Researcher: The binder covers a mostly helical surface of a STAS/SEC14 domain-containing protein from Halobacteria, along with neighbouring strands and loops.

The target sequence is: MYEKLDRSSGRVVGYRVRDELSEADVEAMLEDVGETIREEGSARVLVYMPTVPVPDVDALDEDVGFWLQHGDDVEKYAVVGDNRLLEWVTGLEDRVTGVDFEYFDAADLDDAWAWLREDESA

The starting design, a 93-residue minibinder, is: SREEEIAELKQDIRDLIGLIYLSIMFYRGLVGRTINRTRRAVERSSSEREKIRLIRRAIRRIIEIIRDGIRDITGLIIELIRAIIRLAEVEGN

Folding the sequences together gives this model.
């Protein structure tokens, strides 16, 4: 399941994701990000995962059209979670070099929002 | 305790399944981003030589992404199998 976070505004949008993540959940989030891109010209996305979510296998196919149309329109990604995600994200850091991608511990959620808003007026 | 170990193993298995699916989504996203960026660059180029260079770079990048994805996902699958085997040992004894 997902929930749009109240601190979302302008090009900065955030979601809490937990438990099972359905095909409909992924579709709805990607449509919301796509609408933000159409309105603002780009997006900066926060994904808060308090626990490791389990996407539905059908959800794996929902992102293809989004990435083909909008893949370079997301300027920054922030992943916020607990220690269980840290090892996974640490293994990905070399893959995301050249992409503005950052991991934050859940205790640092305010820092994640601040980082996404850096240079927003540029 | 045995009960604590069982509960921890079950949570680890659930988390590993989730991380495998998240990794698939992540690497597919990187491929899609590469395709989109390359398509836009090709559309802006007026030179056939430059278009070919951009496509070759994208193919090389995509192969790298797939290689890294297979390695990382295989590692998670091995961890998952080990956790399942360990759970069966603890529950069977």
């Amino acid at each position: 399941m997902y929930e749009k976070l109240d601190r979302s505004s302008g090009r900065v949008v955030g979601y809490r994701v937990r438990d099972e993540l359905s095909e409909a959940d992924v579709e709805a989030m990607l449509e919301d990000v796509g609408e933000t891109i159409r309105e603002e010209g780009s997006a900066r996305v926060l994904v808060y995962m308090p626990t490791v979510p389990v996407p539905d296998v059908d959800a794996l196919d929902e992102d293809v059209g989004f990435w083909l149309q909008h893949g370079d329109d997301v300027e920054k990604y922030a992943v916020v979670g607990d220690n269980r995600l840290l090892e996974w994200v640490t293994g990905l850091e070399d893959r995301v070099t050249g992409v503005d991608f950052e991991y934050f511990d859940a205790a640092d959620l305010d820092d994640a929002w601040a980082w996404l808003r850096e240079d927003e007026s540029a | 305790s045995r009960e604590e170990e069982i509960a921890e193993l079950k949570q680890d298995i659930r988390d590993l399944i989730g991380l495998i699916y998240l990794s698939i989504m992540f690497y597919r996203g990187l491929v899609g981003r590469t395709i989109n960026r390359t398509r836009r660059a090709v559309e802006r180029s007026s030179s056939e030589r430059e278009k070919i260079r951009l496509i070759r770079r994208a193919i090389r990048r995509i192969i790298e992404i797939i290689r890294d994805g297979i390695r990382d996902i295989t590692g998670l699958i091995i961890e998952l199998i080990r956790a399942i085997i360990r759970l069966a040992e603890v529950e069977g004894n």

Modeller: Every structure and effect here is computed by structure prediction, not measured.

Researcher: The first step makes the replacements L19→V, L22→V, R37→Q and R40→K in the binder's first helix. Both leucines touch target W88, with L19 also on V52 and L22 on P53. R37 and R40 form salt bridges with target D72 and D73. Is this harmful or helpful?

Modeller: Very harmful, by prediction. No reliable pose emerges. Shorter hydrophobic side chains and disturbed charge pairs could both contribute, but their effects cannot be separated.

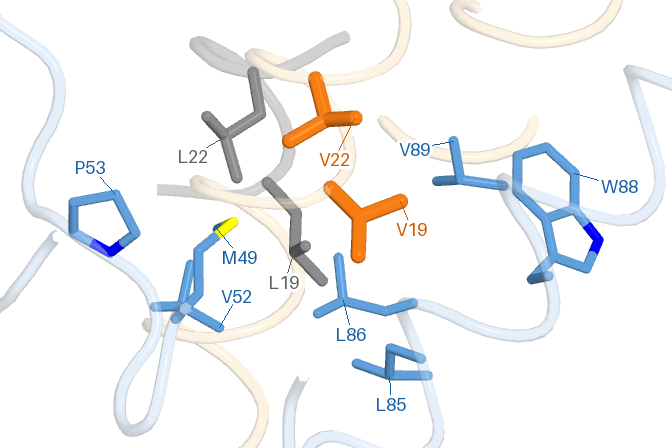
Binder L19→V and L22→V near target V52, P53 and W88, with old side chains gray, new ones orange and target residues blue. The close-ups each come from a single predicted structure, whose polar contacts are dashed; the text counts only contacts that most of the models share.

Researcher: Next come R28→Q, R33→K, R49→E and D72→V. R28 hydrogen-bonds to the target's L60 backbone, and R33 pairs with target D72. In the second helix, R49 has no lasting contact, and the binder's own D72 pairs with target R95. Does association become less stable?

Modeller: No, it is predicted to become more stable, and this design becomes the incumbent, the base for further replacements. Q28 keeps the backbone bond and adds target D63 and V64. K33 keeps the salt bridge and bonds to the target's G71 backbone. V72 rests against target L92, while E49 stays unengaged. The added contacts may help, though no single replacement can take the credit.

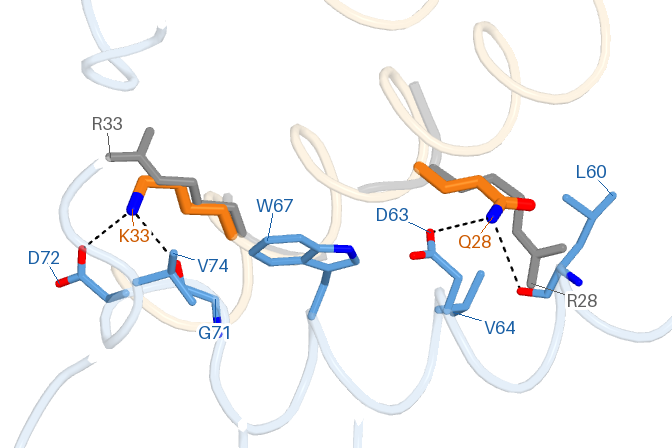
Binder R33→K and R28→Q with target L60, D63, V64, G71 and D72.

Researcher: Binder L19 lies against target V52, R84 and W88. True or false: L19→D strengthens binding.

Modeller: False; predicted binding gets far weaker, with no trustworthy pose. Burying a carboxylate between valine and tryptophan probably costs more than the nearby arginine can repay.

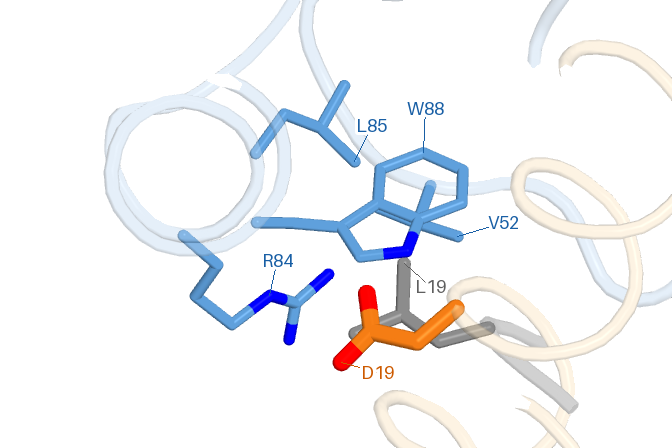
Binder L19→D with target V52, R84, L85 and W88.

Researcher: Binder G32 only grazes target W67 and L68. Does binding get worse or better with G32→W?

Modeller: Worse, the prediction says. The tryptophan does contact both, but binder I35 and N36 lose their packing and backbone bond, respectively, to target L68. Its bulk seems to disturb its neighbours.

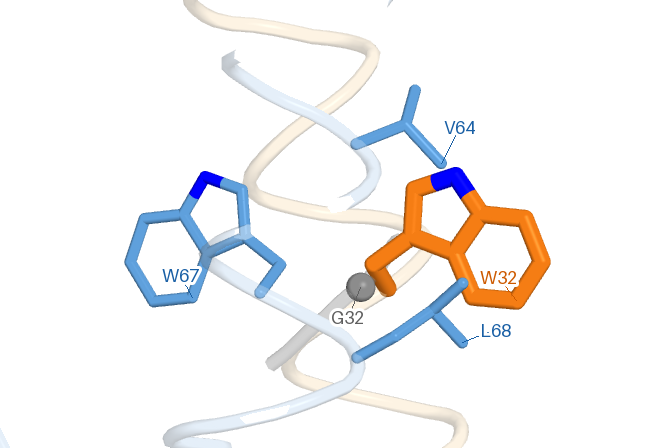
Binder G32→W with target V64, W67 and L68.

Researcher: R61, in the binder's second helix, brushes target R95. Does R61→A make a better binder?

Modeller: No, it is modelled as about the same, so the incumbent stays. Alanine makes no lasting contact, suggesting that the arginine's light touch contributes little.

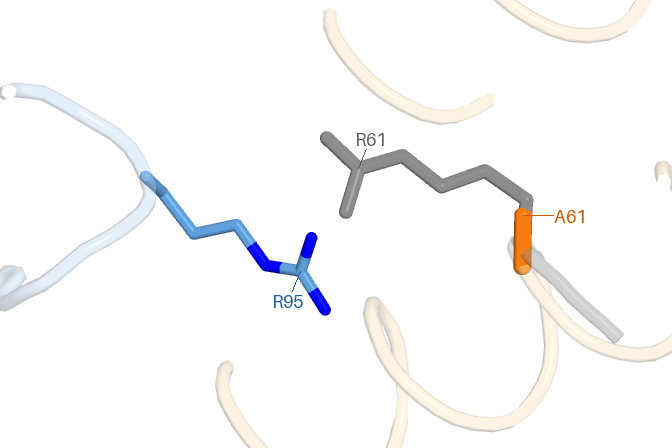
Binder R61→A with target R95.

Researcher: M25, in the binder's first helix, sits against target P55, L60 and D63. Does M25→F improve or worsen binding?

Modeller: It improves predicted binding and joins the incumbent. Phenylalanine keeps those partners and adds target V57 and A59. A broad, rigid ring probably fills this largely nonpolar patch better than flexible methionine, even though binder K33 and D68 lose salt bridges.

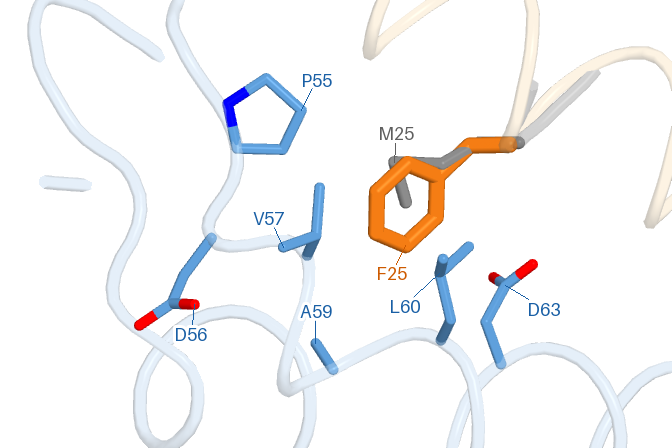
Binder M25→F with target P55, V57, A59, L60 and D63.

Researcher: In this incumbent, binder L19 still touches target V52, R84 and W88. Is L19→D harmful or helpful here?

Modeller: Very harmful again, as computed, and the binder cannot be placed with confidence. F25 apparently cannot compensate for a charge at this hydrophobic contact.

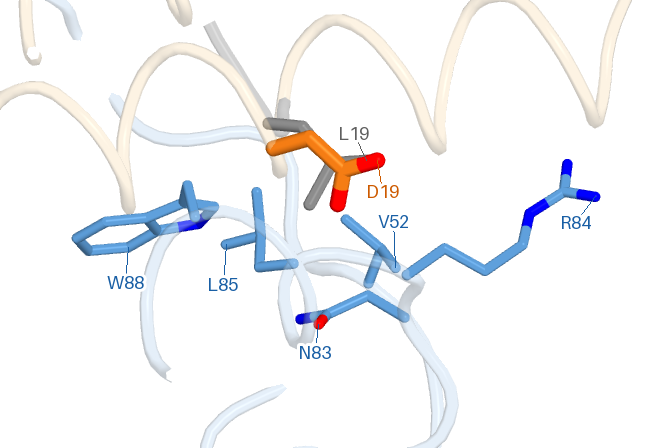
Binder L19→D with target V52, N83, R84, L85 and W88.

Researcher: The next step combines F25→N, K33→R, N36→R and R37→N. F25 covers the patch around target P55 and L60. K33 bonds to the target backbone at G71 and V74, N36 does so at L68, Q69 and D72, and R37 pairs with target D72. Does association become less stable?

Modeller: Yes, far less stable in the prediction, leaving no dependable pose to inspect. Losing the ring while altering the backbone bonds is a plausible cause, but the blame cannot be divided.

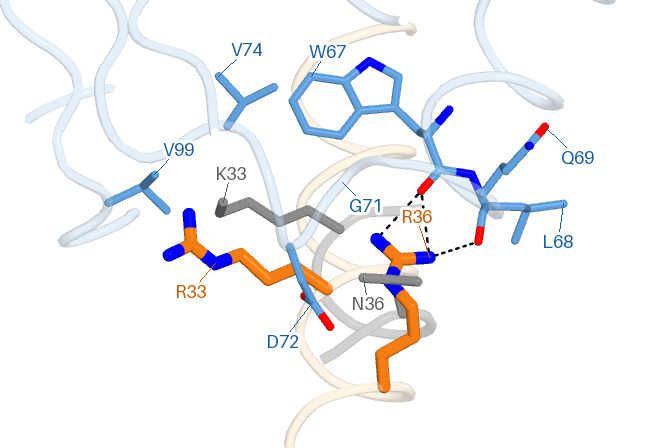
Binder N36→R and K33→R with target L68, Q69, G71, D72 and V74.

Researcher: Take N36→R alone. Besides its backbone bonds, binder N36 leans on target L68 and G71. True or false: this replacement strengthens binding.

Modeller: False; modelled binding gets weaker. Arginine still bonds to the target backbone at L68 and Q69, but loses the bond at D72, and binder R40 loses its bond to target Q69. A compact amide seems to fit this helix end better.

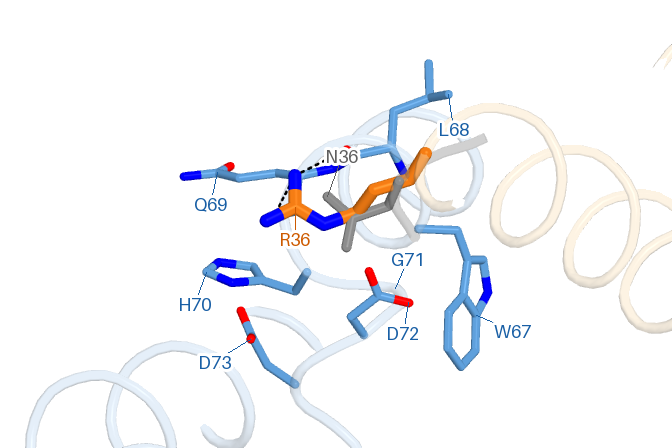
Binder N36→R with target L68, Q69, G71 and D72.

Researcher: Binder D15 touches target V52. Is binding worse or better with D15→N?

Modeller: Most likely neither, going by the prediction, so D15 stays. Asparagine keeps target V52 and also touches R84. The negative charge appears dispensable.

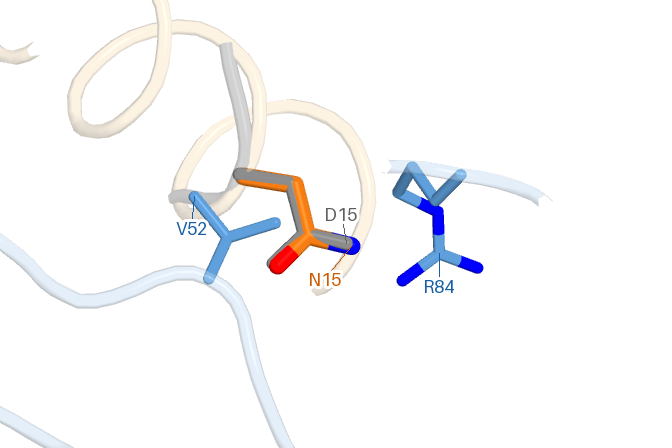
Binder D15→N with target V52 and R84.

Researcher: Back to binder L19, among target V52, R84 and W88. Does L19→V alone make a better binder?

Modeller: No, it is predicted to make a far worse one. Valine retains target W88 but loses V52 and R84, and binder F25 loses target V57. Together with the aspartate results, this suggests the position needs leucine's reach as well as its hydrophobicity.

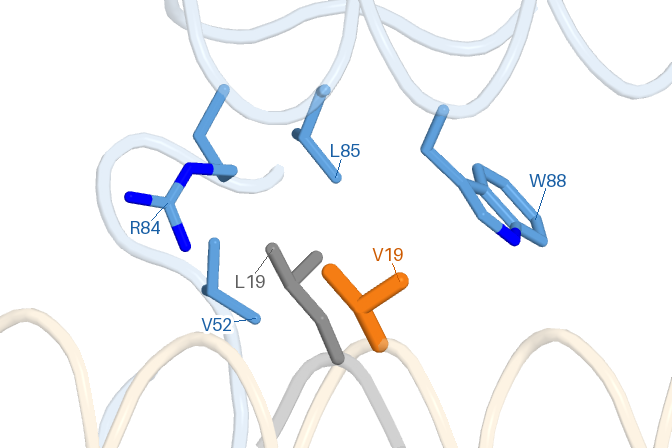
Binder L19→V with target V52, R84, L85 and W88.

Researcher: Now D15→E, F25→R, K33→R and D68→N. D15 touches target V52, F25 the patch around target L60, K33 the target backbone at G71 and V74, and D68 target E93. Does the set improve or worsen binding?

Modeller: It greatly worsens computed binding. R25 pairs with target D63 and bonds to the A59 backbone, but gives up the ring's nonpolar contacts, and binder Y21 and L22 lose packing too. E15 hardly reaches the target, R33 pairs with target D72, and N68 touches target E93. The lost packing is a likely cause, though it is not isolated.

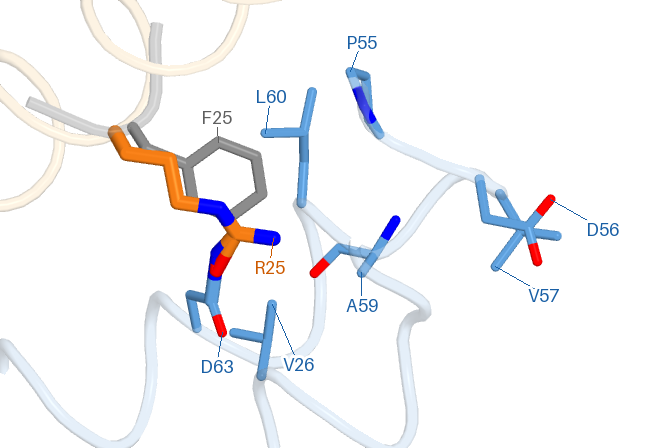
Binder F25→R with target P55, V57, A59, L60 and D63.

Researcher: E79, in the binder's second helix, forms a salt bridge with target R84. Is E79→R harmful or helpful?

Modeller: Neither, as modelled, and the incumbent stands. Arginine pairs with target E87 instead, while binder D15 picks up target R84. The exchanges probably offset each other.

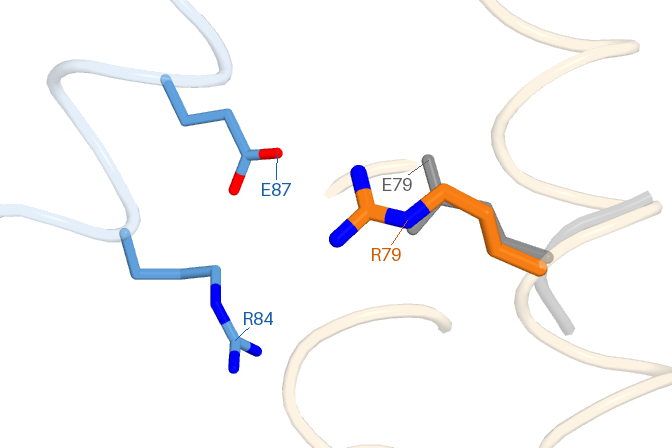
Binder E79→R with target R84 and E87.

Researcher: On the same helix, binder D68 bonds to the backbone of target E93, close to its negative side chain. Does D68→N alone make association less stable?

Modeller: No, predicted association becomes more stable, and N68 enters the incumbent. It keeps that bond, adds one to the target's G91 backbone and touches V96. The amide probably relieves repulsion while supplying a hydrogen-bond donor. Its companions in the earlier combination apparently masked that benefit.

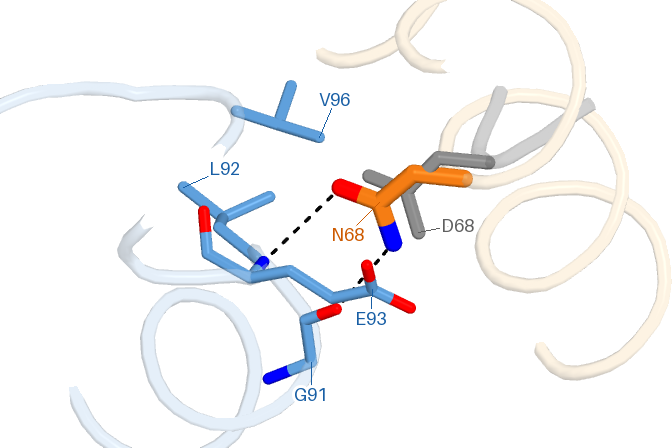
Binder D68→N with target G91, L92, E93 and V96.

Researcher: Binder Y21 lies along target V54, P55 and V57. True or false: Y21→F strengthens binding.

Modeller: False; expected binding is essentially unchanged, so Y21 stays. Phenylalanine loses target V54 but holds P55 and V57, suggesting the hydroxyl matters little.

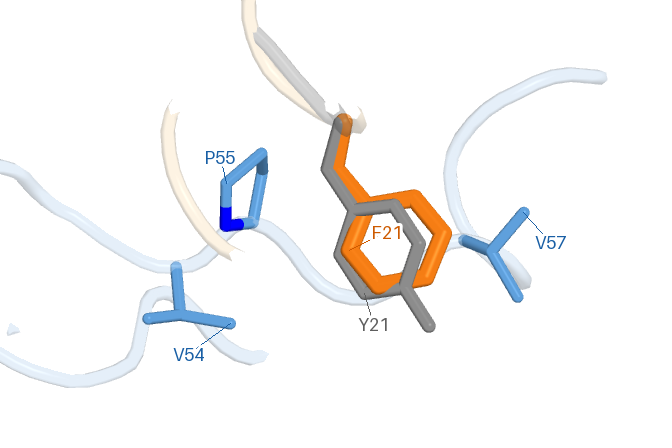
Binder Y21→F with target V54, P55 and V57.

Researcher: Binder D12 only just reaches target R84. Does binding get worse or better with D12→E?

Modeller: Neither is predicted, and the replacement is not kept. Glutamate finds no steady partner, as might be expected at the rim of the interface.

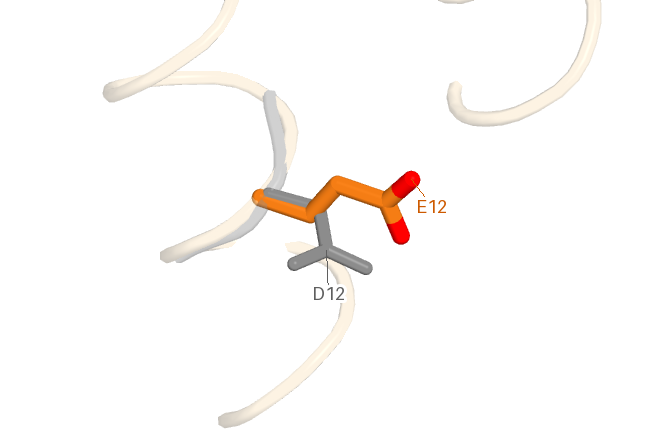
Binder D12→E, with no target residue close enough to be drawn.

Researcher: Binder Q28 hydrogen-bonds to target D63 and the L60 backbone, and touches V64. Does Q28→V make a better binder?

Modeller: No, it is computed to be about the same, so Q28 remains. Valine nestles against target L60 and V64, and that packing may make up for the lost hydrogen bonds.

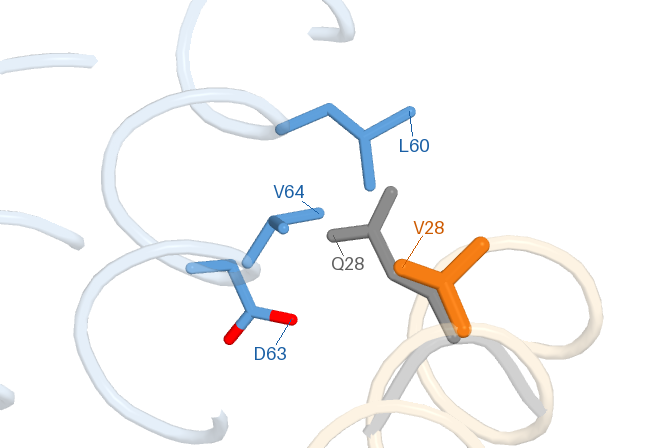
Binder Q28→V with target L60, D63 and V64.

Researcher: Consider D15→W, G29→H, G32→V and N36→Y. D15 touches target V52, both glycines skim target W67, and N36 bonds to the target backbone at L68, Q69, G71 and D72. Does this improve or worsen binding?

Modeller: It sharply worsens predicted binding. W15 spreads onto target R84 and L85, H29 bonds to target Y77, and V32 contacts target V64, W67 and L68. Yet Y36 makes none of asparagine's backbone bonds, and binder I24 and F25 lose contacts. The added bulk may unseat the helix, though no one replacement is shown to be responsible.

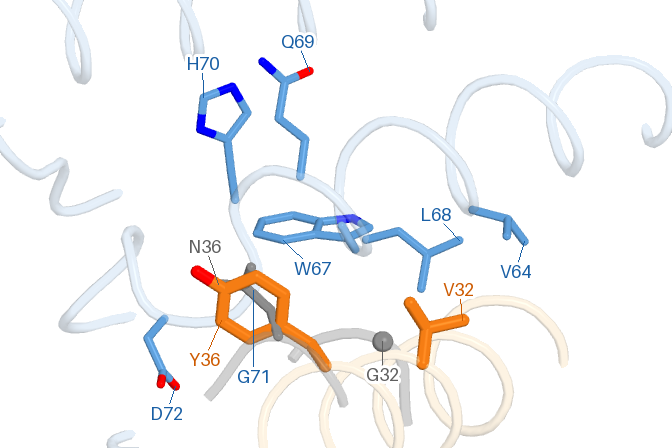
Binder N36→Y and G32→V with target V64, W67, L68, G71 and D72.

Researcher: Which design is best overall?

Modeller: The incumbent carrying M25→F, R28→Q, R33→K, R49→E, D68→N and D72→V. It is predicted to bind far better than the start, with a confidently modelled interface.

Its sequence is: SREEEIAELKQDIRDLIGLIYLSIFFYQGLVGKTINRTRRAVERSSSEEEKIRLIRRAIRRIIEIIRNGIRVITGLIIELIRAIIRLAEVEGN

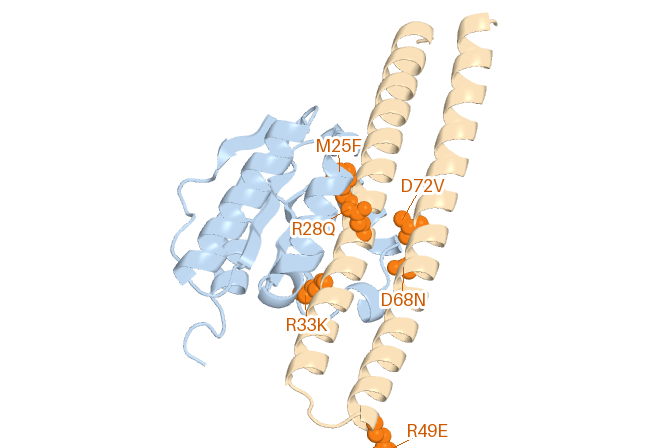
The whole final complex, with the target pale blue, the binder pale orange and side chains that differ from the start as orange spheres.

Researcher: What does this target want from a binder?

Modeller: The predictions favor a first helix with well-fitted hydrophobic side chains: leucine at binder position 19, spanning target V52 and W88, and phenylalanine at 25, over target P55, V57 and L60. Binder L22 and F26 extend that face, though neither is tested alone. Small neutral amides are favored against the target backbone: binder N36 near target L68 to D72, and binder N68 beside target G91 and E93. Binder positions 12, 15, 21, 28, 61 and 79 tolerate the single replacements tried.

The predictions disfavor shortening L19 or making it acidic, tryptophan at 32, arginine at 36 and an acid at 68. Polar replacements for F25 also look risky, although that evidence comes only from combinations. Extra contacts seem to offer little when they disrupt the existing packing and backbone bonds.